# Nanobody replacements against a Eubacterium rhodanese domain-containing protein

The target was a rhodanese domain-containing protein from Eubacterium, and the sequence used may represent just one domain of it.

Target sequence: MSRELKNIEPDELEALLEKNDGNTVLLDIRDKMEIHNEFEDQECVVNIPLKLLPSQLEMLTPFKDKTIVLVCRSGMRASRAQKLLEQEGFTDLRVLRGGVTFWEKYKNS

Its site combined loops and helices, with a hydrophobic patch bordered by charged side chains. The binder was a nanobody (VHH), and both chains are numbered sequentially as shown, without an antibody numbering scheme.

Starting nanobody: QVQLQESGGGLVQAGGSLRLSCAAAGRPFSKYNLGWFRQAPGKEREFVGTMFNPFGFTYYADSVKGRFIISRDNAKNTVYLQMNSLKPEDTAVYYCAAGKRYSIDYEAYDYWGQGTQVTVSS

Predicted starting complex, target first:
């Protein structure tokens, strides 16, 4: 566990989403029961539960040239997804620090 | 929301083609990921294909790859499913769906049409 994760803070994510330049994709790796529409106002959300990510990689092929922000509840699952996707040729992978928990606190502050 | 209405279903012989339309009212469908699902009698609802907004990337179920093509016309607020080389096993009620998440899981889609029947005779 010595590999550095590239993280993104909630305010940095908000800034990327506000650019609206078509280069940022949110990849929500939570199971469907965990999702409570925290990104309802966003257009670029892909949901593939971490458990199913290996079998659904084909869905992500068009996004290899995008900035992919990995989202989970608190950020802990994201390192596994990042490692898998790096092995598959994805090169701009960022973990939302603190997951949706921090995002919701940031958006409600 | 978004109100969705499918059309273009009907009876067709095996090997034939049909084009389904899904018209959206309310918000522009360009703000949503669009999906097509189908349900045959006695079976669970099955994923057919989806289109990722904003880029129009498509992804299809293996059973329809190479035969079905999703397209859209933003000016008409309409998405299409072109179905070619139809087989009897394609017989189903077809549903258009819209949602904020790009997914093959029907639970990711918040808005649904009423469905249109496609019947493929042998």
């Amino acid at each position: 566990m010595s590999r550095e994760l590239k993280n993104i803070e909630p305010d940095e994510l908000e800034a990327l989403l506000e650019k609206n330049d078509g280069n940022t994709v949110l990849l929500d790796i939570r199971d469907k029961m965990e999702i409570h529409n925290e990104f309802e106002d966003q257009e670029c959300v892909v949901n593939i539960p971490l458990k199913l990510l290996p079998s659904q990689l084909e869905m992500l092929t068009p996004f290899k040239d995008k900035t992919i922000v990995l989202v989970c509840r608190s950020g802990m699952r994201a390192s596994r997804a990042q490692k898998l996707l790096e092995q598959e040729g994805f090169t701009d992978l960022r973990v939302l620090r603190g997951g949706v928990t921090f995002w919701e606190k940031y958006k409600n502050s | 929301q978004v109100q969705l209405q499918e059309s273009g279903g009907g009876l067709v012989q095996a090997g034939g083609s049909l084009r389904l339309s899904c018209a959206a009212a309310g918000r522009p469908f360009s703000k949503y990921n669009l999906g097509w699902f189908r349900q045959a009698p006695g079976k669970e609802r099955e994923f057919v294909g989806t289109m990722f907004n904003p880029f129009g990337f498509t992804y299809y179920a293996d059973s329809v790859k190479g035969r079905f093509i999703i397209s859209r016309d933003n000016a008409k607020n309409t998405v299409y499913l072109q179905m070619n080389s139809l087989k009897p096993e394609d017989t189903a009620v077809y549903y258009c769906a819209a949602g904020k998440r790009y997914s093959i899981d029907y639970e990711a889609y918040d808005y649904w049409g009423q469905g249109t029947q496609v019947t493929v005779s042998s």

In the starting model, binder Tyr102 in CDR3 made backbone-to-backbone hydrogen bonds with target Val45 and Asn47 and lay against target Val46, Met59 and Phe63. The CDR2 residues Phe52, Phe55 and Phe57 also gathered around target Phe63. Salt bridges joined binder Lys31 to target Glu43, binder Lys65 to target Glu58, and binder Asp105 and Glu107 to target Lys32.

All structures and binding effects described here came from computation, not from experiment. Each design was built on, and compared with, the best one so far, called the baseline.

## N53D + Y59I

With N53D + Y59I in CDR2, the nanobody was predicted to bind far more weakly, and the baseline stayed as it was. Binder Asn53 had only grazed target Glu43, whereas binder Tyr59 had rested on target Glu58 and Met59. The variant could not be placed reliably on the target. An acid near Glu43 and the loss of a flat ring over Met59 were both plausible costs.

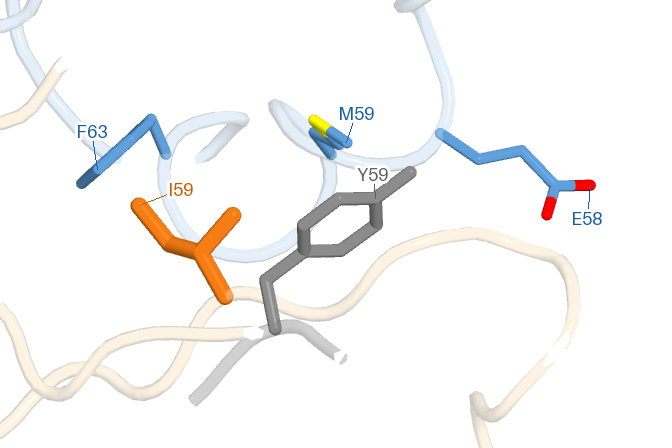
Y59I is shown with the old side chain in gray, the new one in orange, and target Glu58, Met59 and Phe63 in blue. Here and below, any dashes link polar atoms that lie close in one sampled model; a bond that most other predictions lack is treated as absent in the text.

## K100E

The CDR3 replacement K100E was predicted to make the nanobody bind more weakly and was dropped. Binder Lys100 had sat at the fringe of target Glu40, Gln42 and Val45. No dependable pose emerged for the glutamate, but reversing the charge near Glu40 could have turned a mild attraction into repulsion.

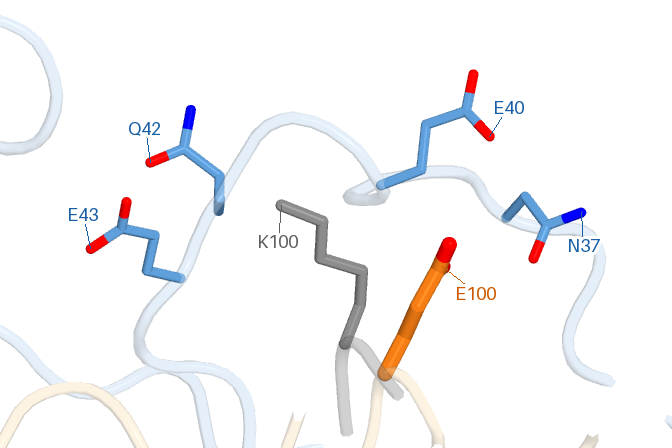
K100E is shown with target Asn37, Glu40, Gln42 and Glu43.

## Y59F

Y59F left predicted binding about the same, so the baseline kept its tyrosine. Phenylalanine covered target Glu58 and Met59 just as tyrosine had. Since the two differ only by a hydroxyl, that group appeared to add little at this CDR2 position.

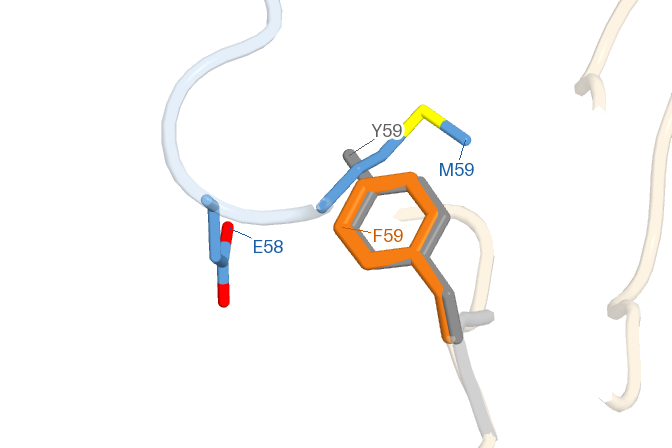
Y59F is shown beside target Glu58 and Met59.

## Y59R + E107Y

The design carrying Y59R + E107Y was predicted to bind far more weakly and was set aside. It gave up both the CDR2 ring on target Glu58 and Met59 and the CDR3 acid that had formed a salt bridge with target Lys32. Either loss could have mattered, and the modelled complex was too uncertain to show what the new side chains did.

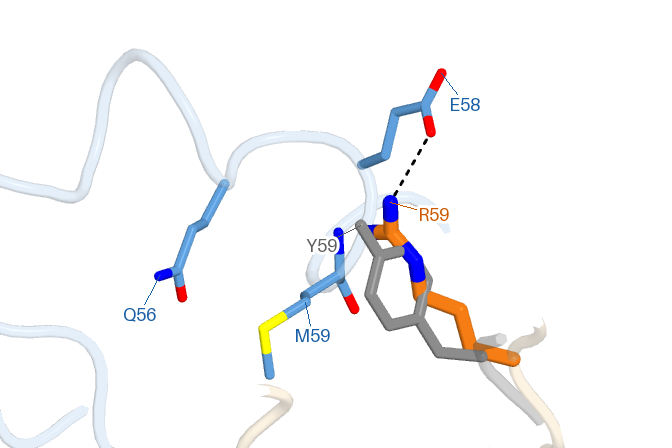
Y59R is shown with target Gln56, Glu58 and Met59.

## F57W + Y59H

Weaker binding was predicted for F57W + Y59H, and neither replacement was kept. In the baseline, binder Phe57 lay against target Pro62 and Phe63, and binder Tyr59 against target Glu58 and Met59. Both positions stayed aromatic, but tryptophan is bulkier than phenylalanine and histidine is smaller and more polar than tyrosine. Without a reliable pose, a poorer fit of either ring remained only a possibility.

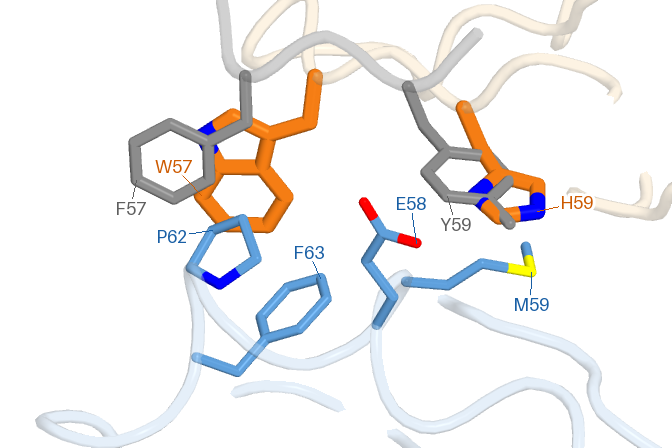
F57W + Y59H is shown with target Glu58, Met59, Pro62 and Phe63.

## F57L + Y59A

At the same CDR2 positions, F57L + Y59A was predicted to bind far more weakly, leaving the baseline unchanged. The rings that had covered target Glu58, Met59, Pro62 and Phe63 gave way to smaller aliphatic groups, and no trustworthy complex was obtained. Lost packing surface was a likely cause, though it could not be apportioned between the replacements.

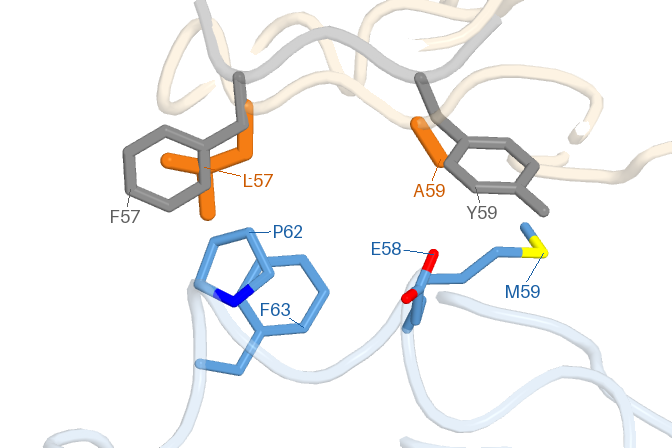
F57L + Y59A is shown with target Glu58, Met59, Pro62 and Phe63.

## S103L + D105R

The CDR3 pair S103L + D105R was predicted to bind more weakly and was discarded. Binder Ser103 had lightly brushed target Asn47 and Met59, while binder Asp105 had paired with target Lys32. The variant's placement was uncertain. Arginine might have been repelled by that lysine, or leucine might have been too large for the space around serine.

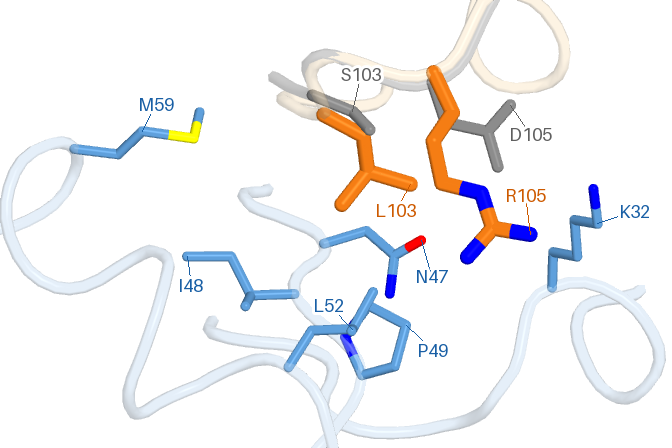
S103L + D105R is laid onto the earlier design's pose, with target Lys32, Asn47, Pro49, Leu52 and Met59.

## Y102W

With Y102W, the nanobody was predicted to bind more tightly, and this design became the baseline. Tryptophan preserved the backbone hydrogen bonds from CDR3 to target Val45 and Asn47 and, like tyrosine, lay on target Val46, Met59 and Phe63. Because the partners were the same, the gain probably came from a larger ring covering this hydrophobic patch more fully.

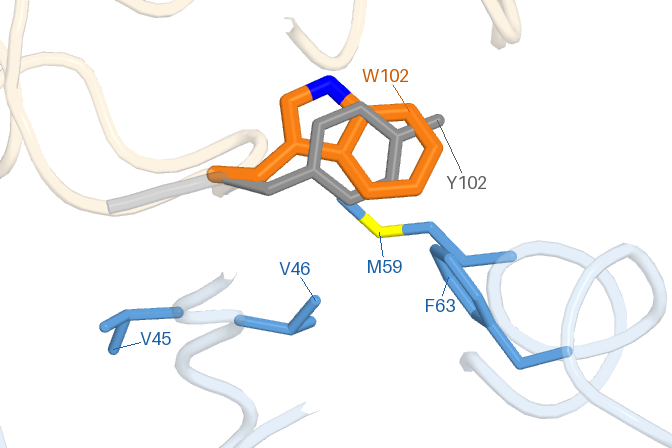
Y102W is shown with target Val45, Val46, Met59 and Phe63.

## N33L + F57L

Adding N33L + F57L gave a design predicted to bind more weakly, which was not carried forward. In CDR1, Asn33 had just reached target Val45, and leucine found no lasting partner. In CDR2, Leu57 still met target Pro62 and Phe63.

Elsewhere, binder Phe55 gained contact with target Val25, but binder Pro54 left target Cys44, binder Lys65 lost its salt bridge to target Glu58, and binder Trp102 lost its backbone hydrogen bond to target Val45. These changes suggested that the pair had shifted how the nanobody sat on the site.

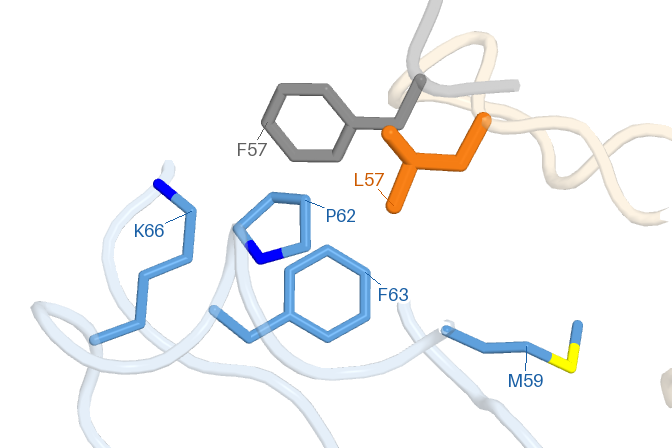
F57L is shown with target Met59, Pro62, Phe63 and Lys66.

## E107D

E107D was predicted to bind about as tightly as the baseline and was not adopted. Aspartate, though one methylene shorter, still lay against target Lys32 and formed the salt bridge. The flexible lysine apparently accommodated either length of acid at this CDR3 position.

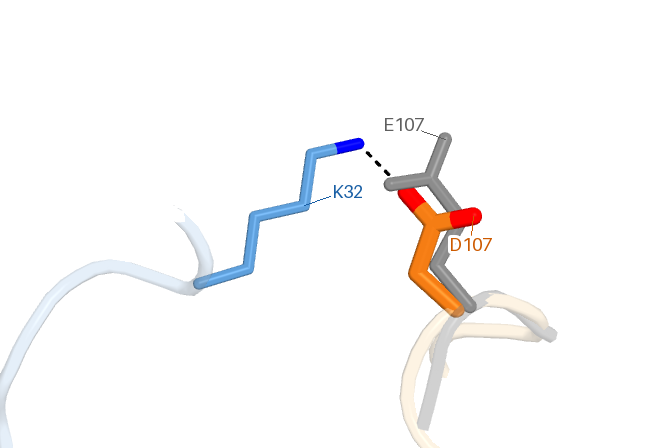
E107D is shown beside target Lys32.

## K100D

The prediction for K100D was much weaker binding, so lysine stayed. Binder Lys100 had made only glancing contact with target Glu40 and Val45, and the aspartate variant yielded no reliable complex. As with K100E, repulsion from Glu40 was a reasonable inference, since charges can interact without close packing.

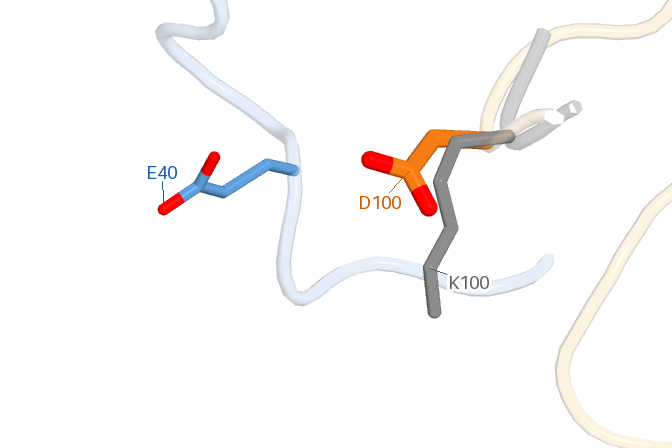
K100D is shown beside target Glu40.

## I104K

The nanobody with I104K in CDR3 was predicted to bind more weakly, and the baseline held. Lysine lay along target Gln56 and Met59, as isoleucine had. Binder Phe55 even gained contact with target Cys44, and binder Tyr59 a hydrogen bond to target Glu58, so the contacts alone did not explain the decline. One possibility was the cost of partly burying a charge where a branched hydrophobic group had been.

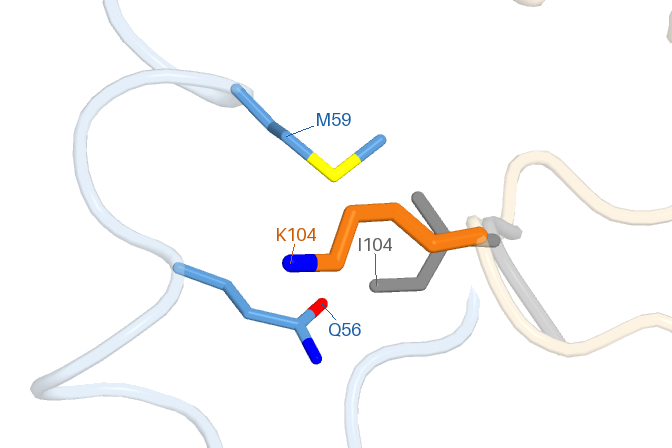
I104K is shown with target Gln56 and Met59.

## R101Y + A108L

Together in CDR3, R101Y + A108L were predicted to make the nanobody bind more tightly, and both joined Trp102 in the baseline. Binder Arg101 had rested on target Ile35, Val45 and Asn47. Tyrosine kept those partners and also reached target Asp28, lying against it and forming a hydrogen bond. Binder Ala108 had lacked a steady partner, whereas leucine extended to target Ile35 and Asn47.

The contact between binder Pro54 and target Cys44 was lost. Better hydrophobic cover around Ile35 and the new hydrogen bond plausibly outweighed that, but neither replacement was tested alone.

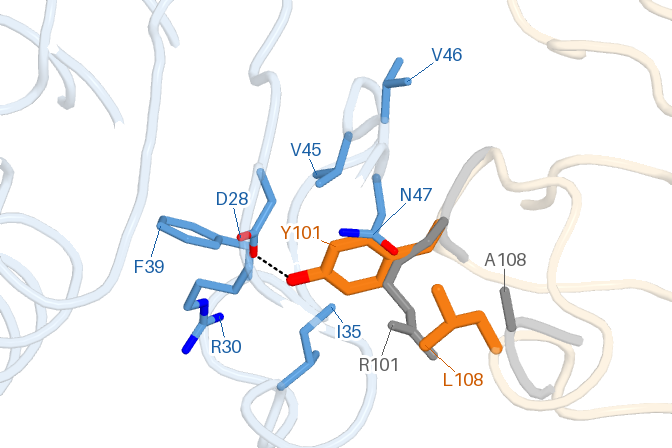
R101Y + A108L is shown with target Asp28, Arg30, Ile35, Phe39, Val45 and Asn47.

## N53R + P54I

Predicted binding was essentially unchanged by N53R + P54I, and the pair was not kept. In the baseline's CDR2, Asn53 had no consistent contact and Pro54 only skimmed target Glu43. Both new side chains lay against Glu43, and binder Ile54 also met target Cys44. Extra contact along this loop thus brought no net predicted benefit.

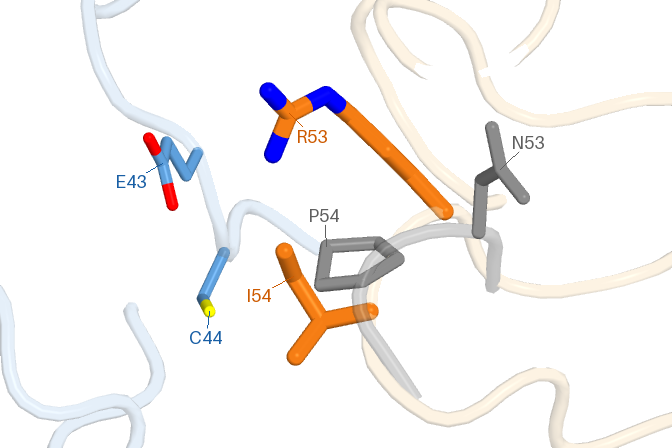
N53R + P54I is shown with target Glu43 and Cys44.

## N53R + W102Y

The combination N53R + W102Y was predicted to bind more weakly and was rejected. Where binder Asn53 had been unengaged, arginine rested on target Glu43 and hydrogen-bonded to the backbone of target Gln42 and Glu43. Binder Tyr102 retained the backbone bonds and hydrophobic partners of the tryptophan.

Binder Pro54 regained target Cys44, but binder Asp105 lost its salt bridge to target Lys32 and binder Leu108 came away from target Ile35. The result agreed with the earlier advantage of tryptophan at position 102, although an effect of Arg53 could not be excluded.

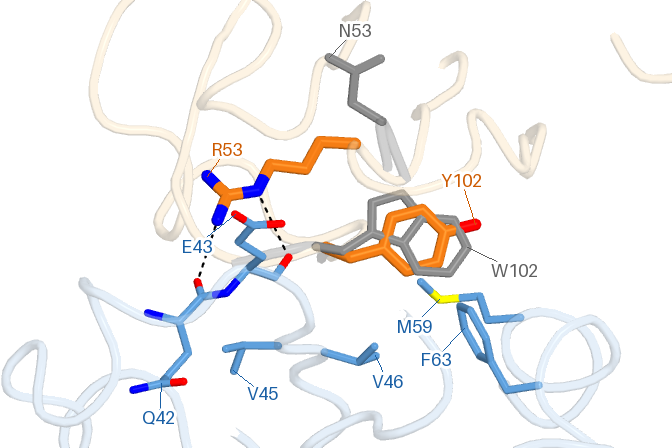
N53R + W102Y is shown with target Gln42, Glu43, Val45, Val46, Met59 and Phe63.

## F57Y + E107D

For F57Y + E107D, computed binding stayed about level, and the baseline was retained. Binder Phe57 had by now been touching target Lys66 as well as Pro62 and Phe63, and tyrosine kept only the latter two. Binder Asp107 again maintained the salt bridge to target Lys32. Both replacements conserved the main chemistry of their positions, which probably explained the tolerance.

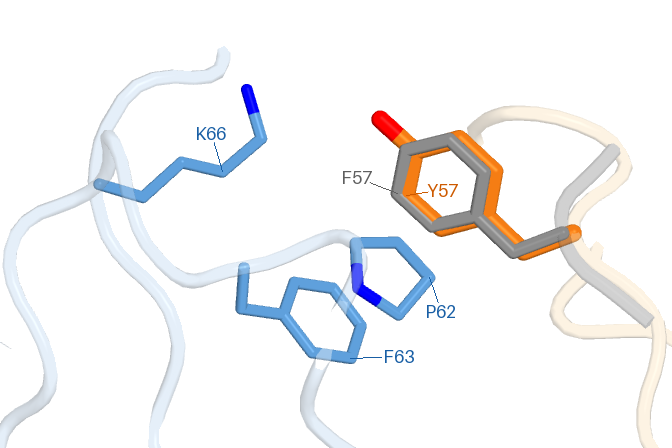
F57Y is shown with target Pro62, Phe63 and Lys66.

## K31H + Y59R

K31H + Y59R was predicted to bind far more weakly and went no further. In CDR1, the salt bridge from Lys31 to target Glu43 dwindled to a faint contact from histidine. In CDR2, where Tyr59 had lain across target Glu58 and Met59, arginine formed a salt bridge with Glu58 and still touched Met59.

The new charge pair evidently did not make up for what was lost. Every design lacking a tyrosine or phenylalanine at binder position 59 had fared worse, but each carried a second replacement, and here the loss of Lys31 could also have been responsible.

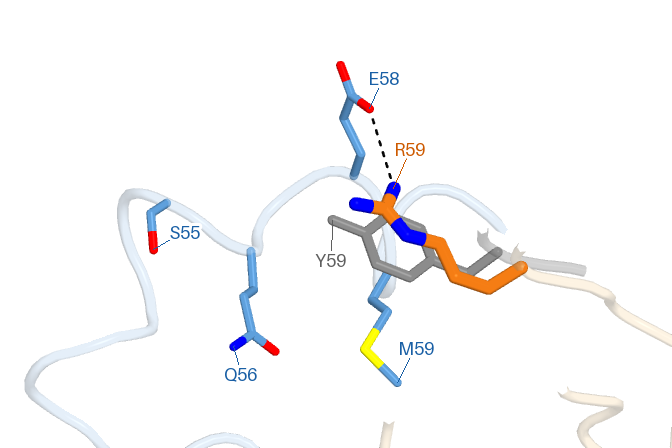
Y59R is shown with target Ser55, Gln56, Glu58 and Met59.

## K100D with Tyr101 and Leu108 in place

On the baseline containing Tyr101 and Leu108, K100D was predicted to bind more weakly and was again left out. Binder Lys100 had been in marginal contact with target Glu40, Gln42 and Val45. This time the variant could be modelled, and its aspartate lay against Glu40 with the negative charges close together, supporting the repulsion inferred earlier. Renewed contact between binder Pro54 and target Cys44 did not compensate.

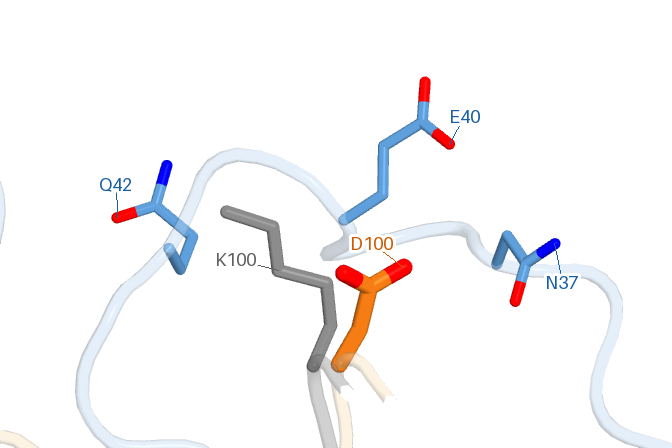
K100D is shown with target Asn37, Glu40 and Gln42.

## F57Y + S103T

With F57Y + S103T, the nanobody was predicted to bind more tightly, and both replacements entered the baseline. In CDR3, Ser103 had only brushed target Asn47 and Met59, whereas threonine hydrogen-bonded to the backbone of Asn47. Binder Tyr57 stayed on target Pro62 and Phe63, while both it and binder Phe55 lost touch with target Lys66.

Threonine's branched side chain may have held its hydroxyl in a better orientation. The neutral result for F57Y + E107D pointed toward Thr103 as the source of the gain, but S103T was never tried alone.

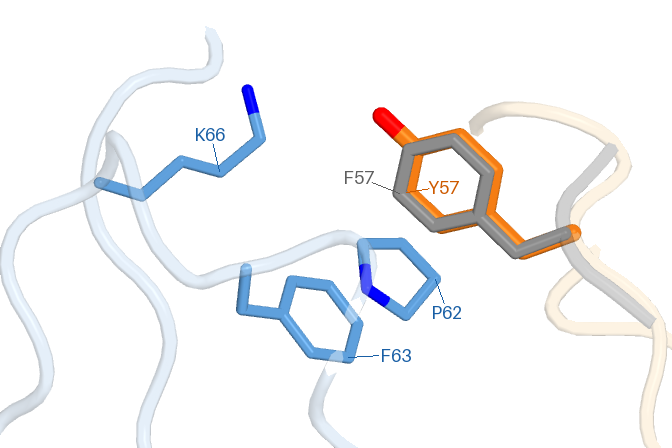
F57Y is shown beside target Pro62, Phe63 and Lys66.

## F57Y + R101Y + Y102W + S103T + A108L

The best design overall carried F57Y + R101Y + Y102W + S103T + A108L. It was predicted to bind far more tightly than the starting nanobody, and its interface was modelled with confidence.

Final nanobody: QVQLQESGGGLVQAGGSLRLSCAAAGRPFSKYNLGWFRQAPGKEREFVGTMFNPFGYTYYADSVKGRFIISRDNAKNTVYLQMNSLKPEDTAVYYCAAGKYWTIDYELYDYWGQGTQVTVSS

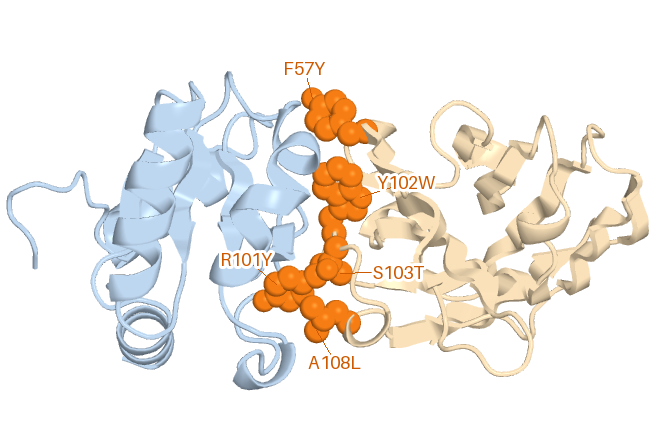
The whole final complex is shown with the target in pale blue, the binder in pale orange, and the side chains that differ from the start as orange spheres.

## What the target wanted from a binder

The predictions favored a CDR3 that paired its backbone with target Val45 and Asn47 and covered the hydrophobic surface on either side. At binder position 102, tryptophan did better than tyrosine over target Val46, Met59 and Phe63. Binder Tyr101 and Leu108 were favored as a pair around target Ile35, with the tyrosine bonding to target Asp28. The best design also had a small hydroxyl-bearing threonine at binder position 103 and a hydrophobic isoleucine at 104.

In CDR2, the predictions favored phenylalanine or tyrosine at position 57, over target Pro62 and Phe63, and at position 59, over target Glu58 and Met59. Designs with other residues there did worse, though always with two replacements at once. Binder Phe52 on target Cys44 and Phe63, binder Phe55 on target Gly22, and the framework Lys65 paired with target Glu58 completed this side but were never varied.

Around the rim, the predictions favored complementary charges, with acids at binder positions 105 and 107 facing target Lys32 and either acid serving at 107. The clearest things to avoid were an acid at binder position 100, near target Glu40, and a lysine at binder position 104. Added contacts from binder positions 53 and 54 to target Glu43 and Cys44 brought no predicted gain.